# Mutating a minibinder against a bacterial nuclease

The target is a nuclease from Pseudomonadota, possibly one domain of a larger protein. Its site combines several strands, one face of a helix and neighbouring loops.

Target sequence: MPLASLLCLVVAISDGDTLTARCGTPGAYQQVKVRIAAIDAPESRQAYGQKSRQNLARLCFKQRATLQPVDEDSYGRTVANVRCGGTDVATAQVRAGLAWVYTPYATGHPHLAPLQQQARSHGTGLWSQPRPLAPWDYRHRRSQRNQR

Starting binder, 88 residues: QSSLPSFEEMFRRYNKDPGTEDLYYLFAYMRQLVGDSDDPEDDALKEQLNQALKDQDKDAAIAVVREAARRHGDELADFFIELIRRPQ

Modelled complex:
């Protein structure tokens, strides 16, 4: 049985892996905050964070999107596979070097690791940096500083 | 604390007057910037946006969104405003 899909209109972009969509049919619309499955984009103040957010906007902002929900995270966001205008968003972000494959959630996306490796070898996007910092390491450093 | 309209309310306004589509997207962008803030300066901006939306004053709404983006360090405001204004 295929995953249930939601037909949506993307109404806001938060960062390179998070968007807000209006989903449903007339008379029954709801707002859904969506975390794109399988990837982790640089944070807003992290290097390439704004470029990643801008690219997601080019792909999705004011576009129709198909969401395939796969989970809900601890923040109440819908974790979903997202396609905008026929483009798989996780694929596009990883290919452009604008998101990391996030291995704990990458089951079912075996195509992403080779695309990440291709971006690394070509120095694409964030991989042009000599020592790219993963978003989860960036968040960890900030969390430890705030706790002290 | 000032609040912004719900998405359902803004959707209903847009459907009554399709010429307000840009205002809907400016509203959505503003909610992203300041929706959870209780900072008094952000409350003032929410009130200004609410008035611009009621007046259907796109230029006033753009000015508010730009100021909110400046306060929050969002350097992509002009990029998003350009996307909002362009036909699909």
């Amino acid at each position: 049985m295929p995953l249930a899909s939601l037909l949506c209109l993307v109404v806001a972009i938060s960062d390179g892996d998070t968007l807000t969509a209006r989903c449903g049919t007339p008379g029954a619309y709801q707002q859904v905050k969506v975390r794109i499955a399988a990837i982790d984009a640089p944070e807003s103040r992290q290097a390439y964070g704004q470029k990643s957010r801008q690219n997601l906007a080019r792909l999705c902002f004011k576009q129709r999107a198909t969401l395939q929900p796969v989970d809900e995270d601890s923040y109440g966001r819908t974790v979903a596979n997202v396609r905008c205008g026929g483009t798989d968003v996780a694929t596009a972000q990883v290919r452009a070097g604008l998101a990391w494959v996030y291995t704990p959630y990458a089951t079912g996306h075996p195509h992403l690791a080779p695309l990440q490796q291709q971006a690394r070898s070509h120095g694409t996007g964030l991989w042009s940096q000599p020592r790219p910092l993963a978003p989860w390491d960036y968040r960890h450093r900030r969390s430890q500083r705030n706790q002290r | 604390q000032s609040s912004l309209p719900s998405f359902e309310e803004m959707f209903r306004r847009y459907n009554k007057d399709p010429g307000t589509e840009d205002l809907y997207y400016l509203f959505a962008y503003m909610r992203q910037l300041v929706g959870d803030s209780d900072d008094p300066e952000d409350d003032a901006l929410k009130e200004q946006l609410n008035q611009a939306l009621k007046d259907q004053d796109k230029d006033a709404a753009i000015a508010v969104v730009r100021e909110a983006a400046r306060r929050h360090g969002d350097e992509l405001a002009d990029f998003f405003i350009e996307l909002i204004r362009r036909p699909q």

On the target, the strands supply V11, I13, R22, Q31 and K62, the helix Q50, R53, Q54, A57 and R58, and the loops Y29 and F61. The binder meets them with helices 1, 2 and 5 and the loops flanking helix 5.

Structures and outcomes alike are computed, not measured, with each effect drawn from a comparison of predicted interfaces. Every mutant is judged against the parent, the best design up to that point.

## 1. F80Y

F80Y ranks far lower than the parent. In helix 5, the phenylalanine sits among target I13, R53, A57 and F61, whereas the mutant cannot be placed reliably. The added hydroxyl is probably costly to bury against this largely nonpolar patch.

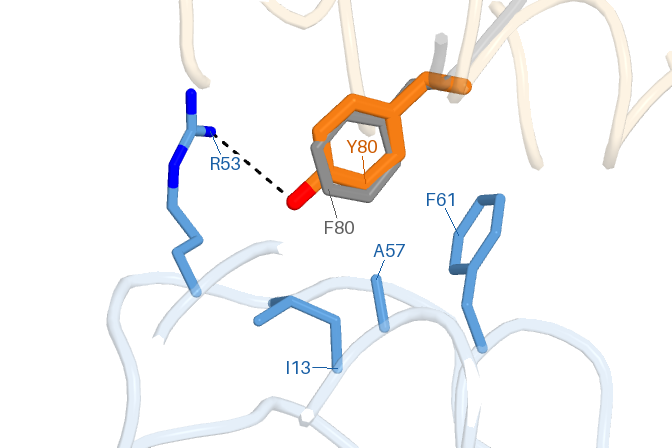
F80Y, with the old side chain in gray, the new one in orange and target I13, R53, A57 and F61 in blue. Dashes in these pictures mark polar contacts in a single prediction; the discussion ignores those that don't recur across predictions.

## 2. I84V

With I84V, the modelled interaction gets much weaker. This helix 5 isoleucine leans on target F61 while its backbone hydrogen-bonds to K62. Valine leaves the binding mode uncertain, suggesting that isoleucine's extra carbon helps seat the end of the helix.

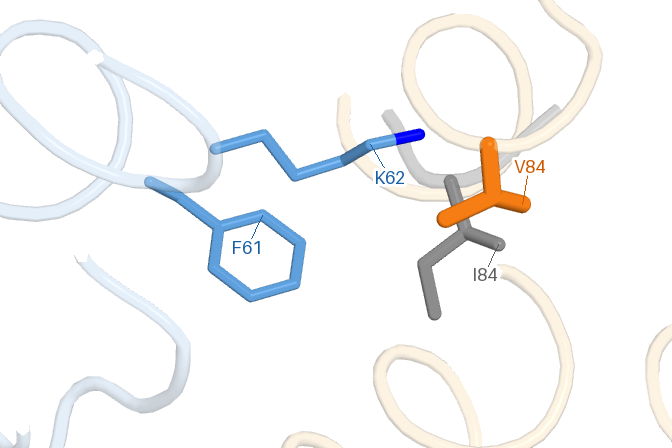
I84V beside target F61 and K62.

## 3. D74F

D74F is predicted to bind far worse. The loop aspartate forms a salt bridge with target R53, which phenylalanine cannot replace, and no convincing complex emerges. Lost charge, added bulk or both could be responsible.

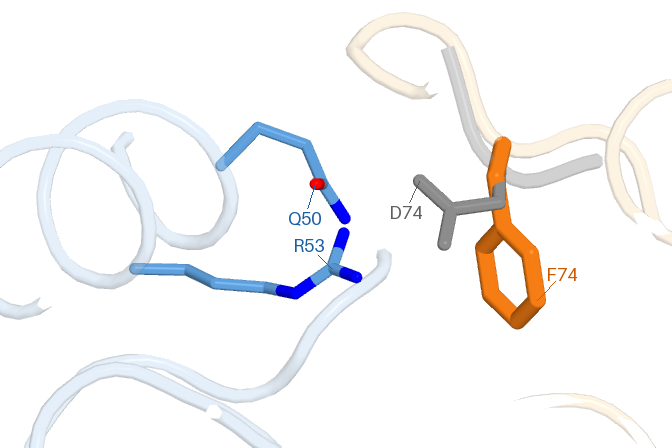
D74F laid onto the parent's pose, with target Q50 and R53.

## 4. E8M

The E8M mutant ranks lower. The helix 1 glutamate has no consistent target partner, and methionine only grazes target R58 in a different binding orientation. These contacts do not explain the shift.

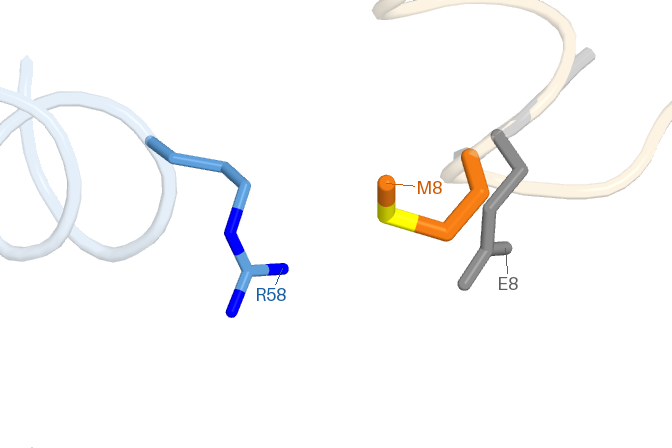
E8M near target R58, with the parent laid onto the mutant's pose.

## 5. L83M

L83M ranks higher and becomes the parent. Methionine keeps this helix 5 position's contact with target F61 and its backbone hydrogen bond to K62, and also reaches A57. The longer, flexible chain probably follows the nonpolar surface more closely. Binder E75 also comes to rest against target Q50.

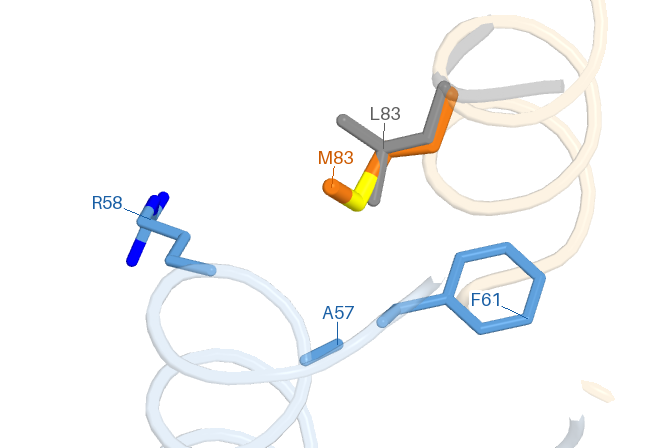
L83M with target A57, R58 and F61.

## 6. F11N

The modelled interaction gets stronger with F11N, which is carried forward. On helix 1, phenylalanine lies against target R22 and Y29. Asparagine keeps the Y29 contact and hydrogen-bonds to R22, so a small amide may suit this polar edge better than a ring.

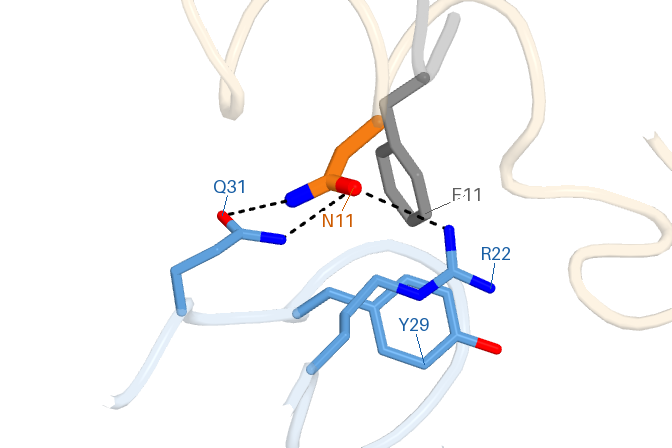
F11N with target R22, Y29 and Q31.

## 7. N11Q

N11Q ranks far lower, so asparagine stays. Its hydrogen bond to target R22 and contact with Y29 give way to a poorly defined complex. Glutamine carries the same amide one carbon farther out, which suggests that reach matters as well as polarity.

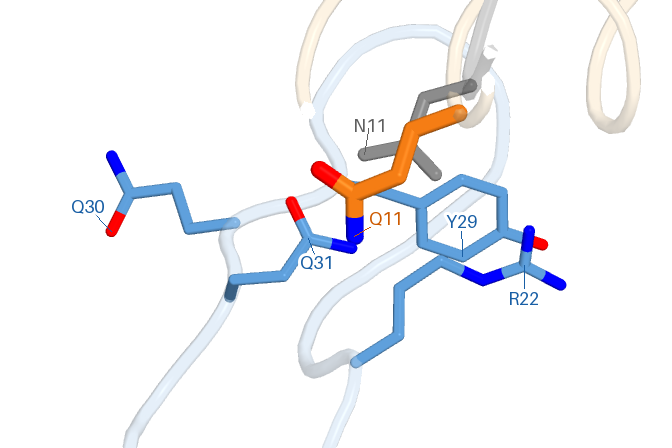
N11Q laid onto the parent's pose, with target R22, Y29, Q30 and Q31.

## 8. N15E

N15E is predicted to bind better and joins L83M and F11N in the parent. The helix 1 asparagine touches target Y29. Glutamate retains that contact, extends to P26 and hydrogen-bonds to the G27 backbone, plausibly securing this target loop. Elsewhere, binder Q32 gains a hydrogen bond to the target S14 backbone, while binder E75 leaves target Q50.

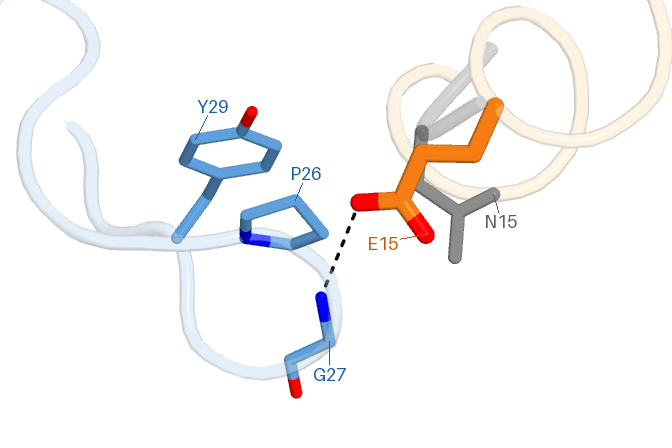
N15E beside target P26, G27 and Y29.

## 9. D74E

D74E makes the modelled interaction much weaker. The binder docks differently, with glutamate forming a salt bridge to target R64 instead of R53. Taken with D74F, this suggests that the loop needs aspartate's short reach and that negative charge alone is insufficient.

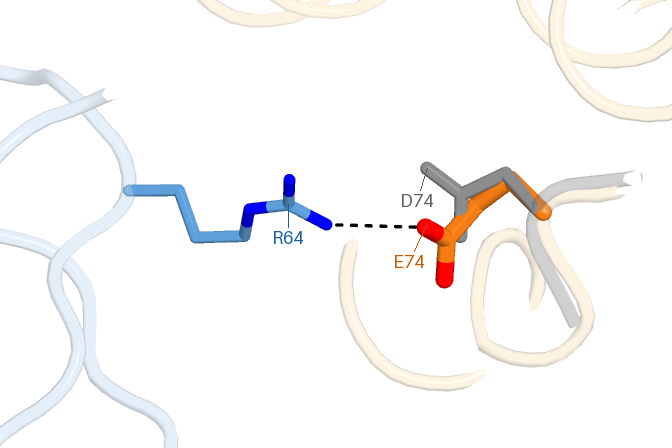
D74E with target R64, the parent laid onto the mutant's pose.

## 10. Q32N

Q32N ranks about level with the parent and is not kept. The helix 2 glutamine hydrogen-bonds to the target backbone at I13 and S14, and to the S14 side chain. Asparagine loses the S14 backbone bond but keeps the others and nestles against A12 and S14, perhaps an even trade.

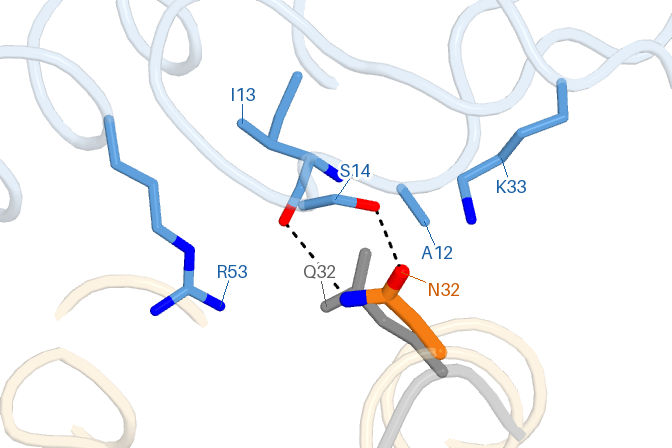
Q32N with target A12, I13, S14, K33 and R53.

## 11. Y24F

Predicted binding is essentially unchanged by Y24F, and the parent keeps tyrosine. This helix 2 ring still covers target V11 but no longer hydrogen-bonds to Q31. The hydroxyl therefore seems dispensable.

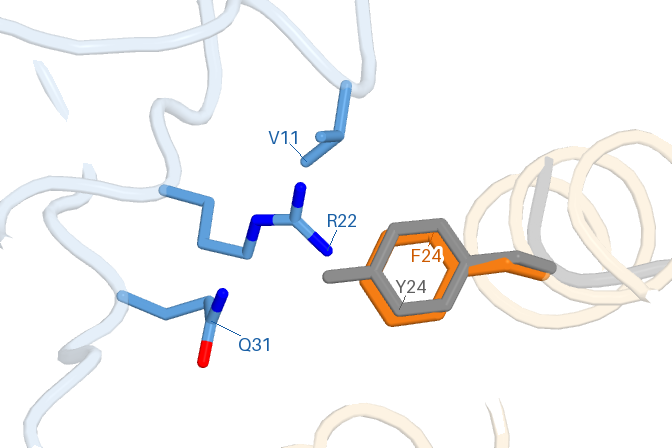
Y24F with target V11, R22 and Q31.

## 12. Y25F

Y25F leaves the ranking about the same and is not adopted. The helix 2 ring stays against target V11, F61 and K62 and adds L9, while binder E21 gains a salt bridge to target K62. Possibly offsetting this, binder N11 and Y24 lose their hydrogen bonds to target Q31, and binder Y14 parts from target R22.

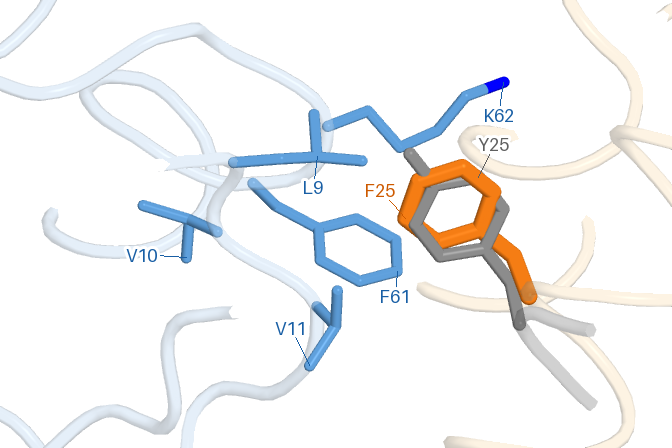
Y25F with target L9, V10, V11, F61 and K62.

## 13. Y25Q

The Y25Q mutant is predicted to bind far worse. Tyrosine spans target V11, F61 and K62, but with glutamine the binder finds no dependable placement. Since phenylalanine is tolerated, the broad nonpolar ring is probably what counts.

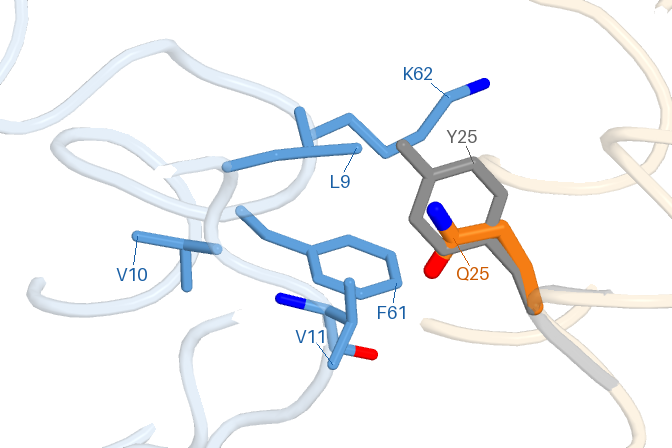
Y25Q laid onto the parent's pose, with target L9, V10, V11, F61 and K62.

## 14. Y24Q

Y24Q ranks far below the parent. Tyrosine contacts target V11 and hydrogen-bonds to Q31, while the mutant's docking is uncertain. Glutamine can form hydrogen bonds, but it presumably cannot cover the valine as either aromatic ring does.

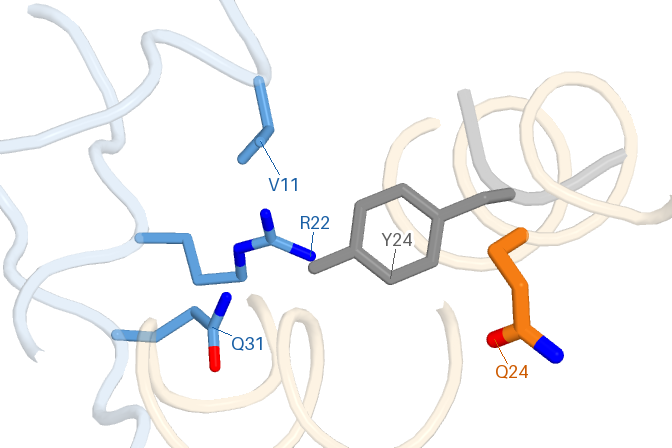
Y24Q laid onto the parent's pose, with target V11, R22 and Q31.

## 15. F7Y

With F7Y, the modelled interaction holds roughly steady, and phenylalanine stays. Either ring on helix 1 rests against target Q31. The hydroxyl appears to fit without finding a new partner.

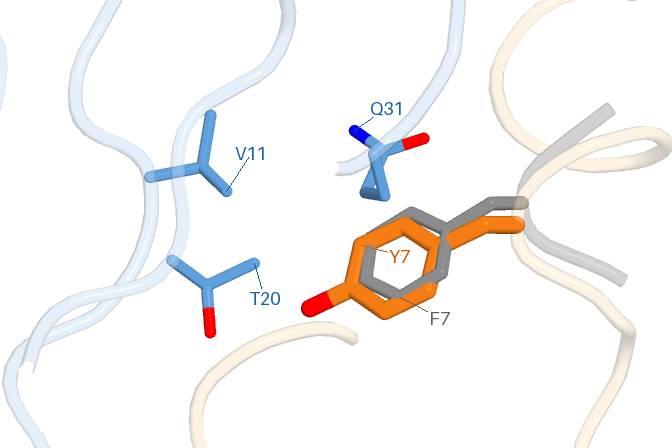
F7Y with target V11, T20 and Q31.

## 16. F79T

F79T is predicted to bind about as well as the parent and is not carried forward. The helix 5 phenylalanine lies over target Q54 and A57, whereas threonine only brushes Q54. Binder Y29 gains a hydrogen bond to target R53, and binder Q32 trades its bonds to the target I13 and S14 backbone for contact with A12. Either the ring contributes little or these adjustments compensate.

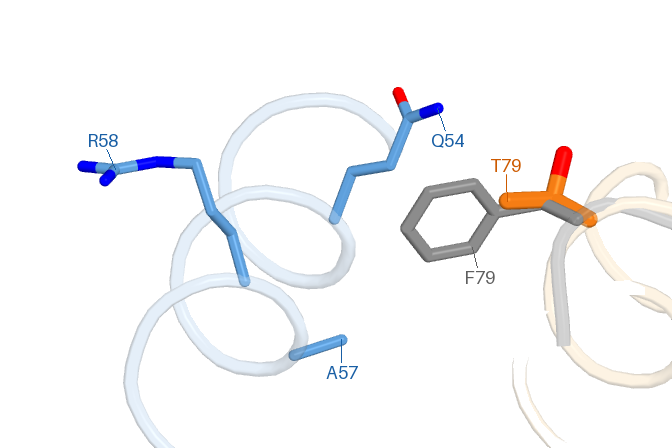
F79T with target Q54, A57 and R58.

## 17. F80I

The modelled interaction gets weaker with F80I. Isoleucine retains target F61 but loses I13, R53 and A57, apparently underfilling the patch. Binder Q32 loses its bonds to the target backbone, and binder L76 leaves target Q50. New contacts from binder Y14 to target Y29, and from binder E75 to target Q50 and Q54, evidently do not make up the difference.

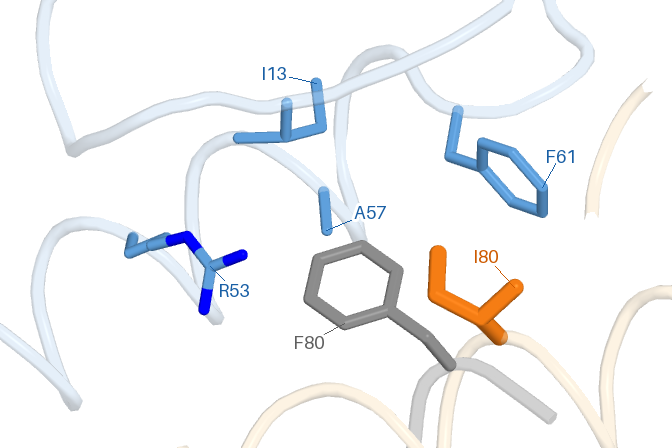
F80I with target I13, R53, A57 and F61.

## 18. F80W

F80W ranks far lower. Tryptophan still touches target I13, R53, A57 and F61, so its own contacts do not explain the drop. Binder Q32 loses its bond to the target S14 backbone and binder L76 leaves target R53, hinting that the larger ring displaces its neighbours.

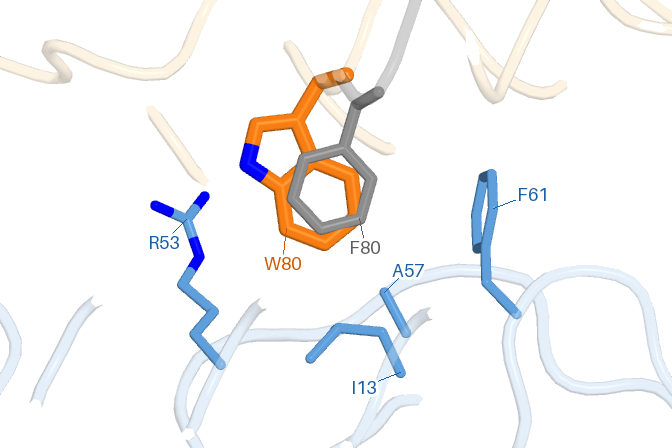
F80W with target I13, R53, A57 and F61.

## 19. R86L

R86L is predicted to bind much worse, and arginine stays. In the loop after helix 5, its backbone hydrogen-bonds to target K62, while the mutant yields no trustworthy arrangement. Leucine has the same backbone, so the cause may be indirect, through loop shape or charge.

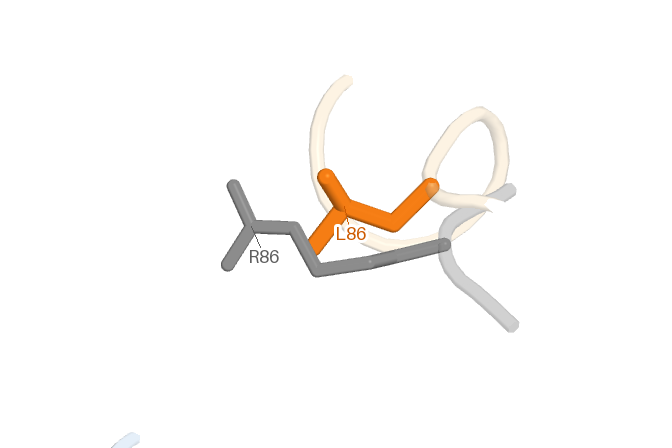
R86L laid onto the parent's pose, with no target residue near enough to draw.

## The final design and what the target favors

The best design is mutant 8, carrying F11N, N15E and L83M. It ranks far higher than the start, and its interface is predicted with confidence.

Final sequence: QSSLPSFEEMNRRYEKDPGTEDLYYLFAYMRQLVGDSDDPEDDALKEQLNQALKDQDKDAAIAVVREAARRHGDELADFFIEMIRRPQ

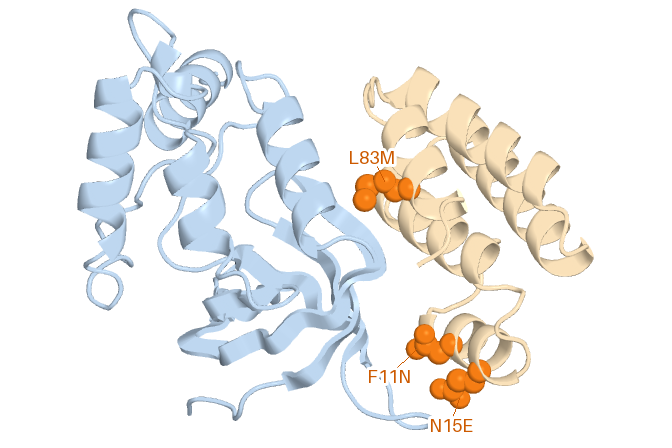
The final complex, with the target in pale blue, the binder in pale orange and the side chains changed by F11N, N15E and L83M as orange spheres.

The predictions favor a closely fitted nonpolar centre over target V11, I13, A57 and F61. On the binder, that means phenylalanine at 80, methionine at 83, isoleucine at 84 and aromatic rings at 24 and 25, where either hydroxyl can be dropped individually.

Around this centre, they favor polar side chains of the appropriate length: aspartate at binder position 74 for target R53, asparagine at 11 near target R22, Y29 and Q31, and glutamate at 15 for the target G27 backbone. Binder R86 is best retained, while Q32N, F7Y and F79T are each tolerated. The predictions disfavor replacing binder E8 with methionine, lengthening N11 or D74, shortening I84, swapping the rings at 24 or 25 for glutamine, and making F80 smaller, larger or more polar.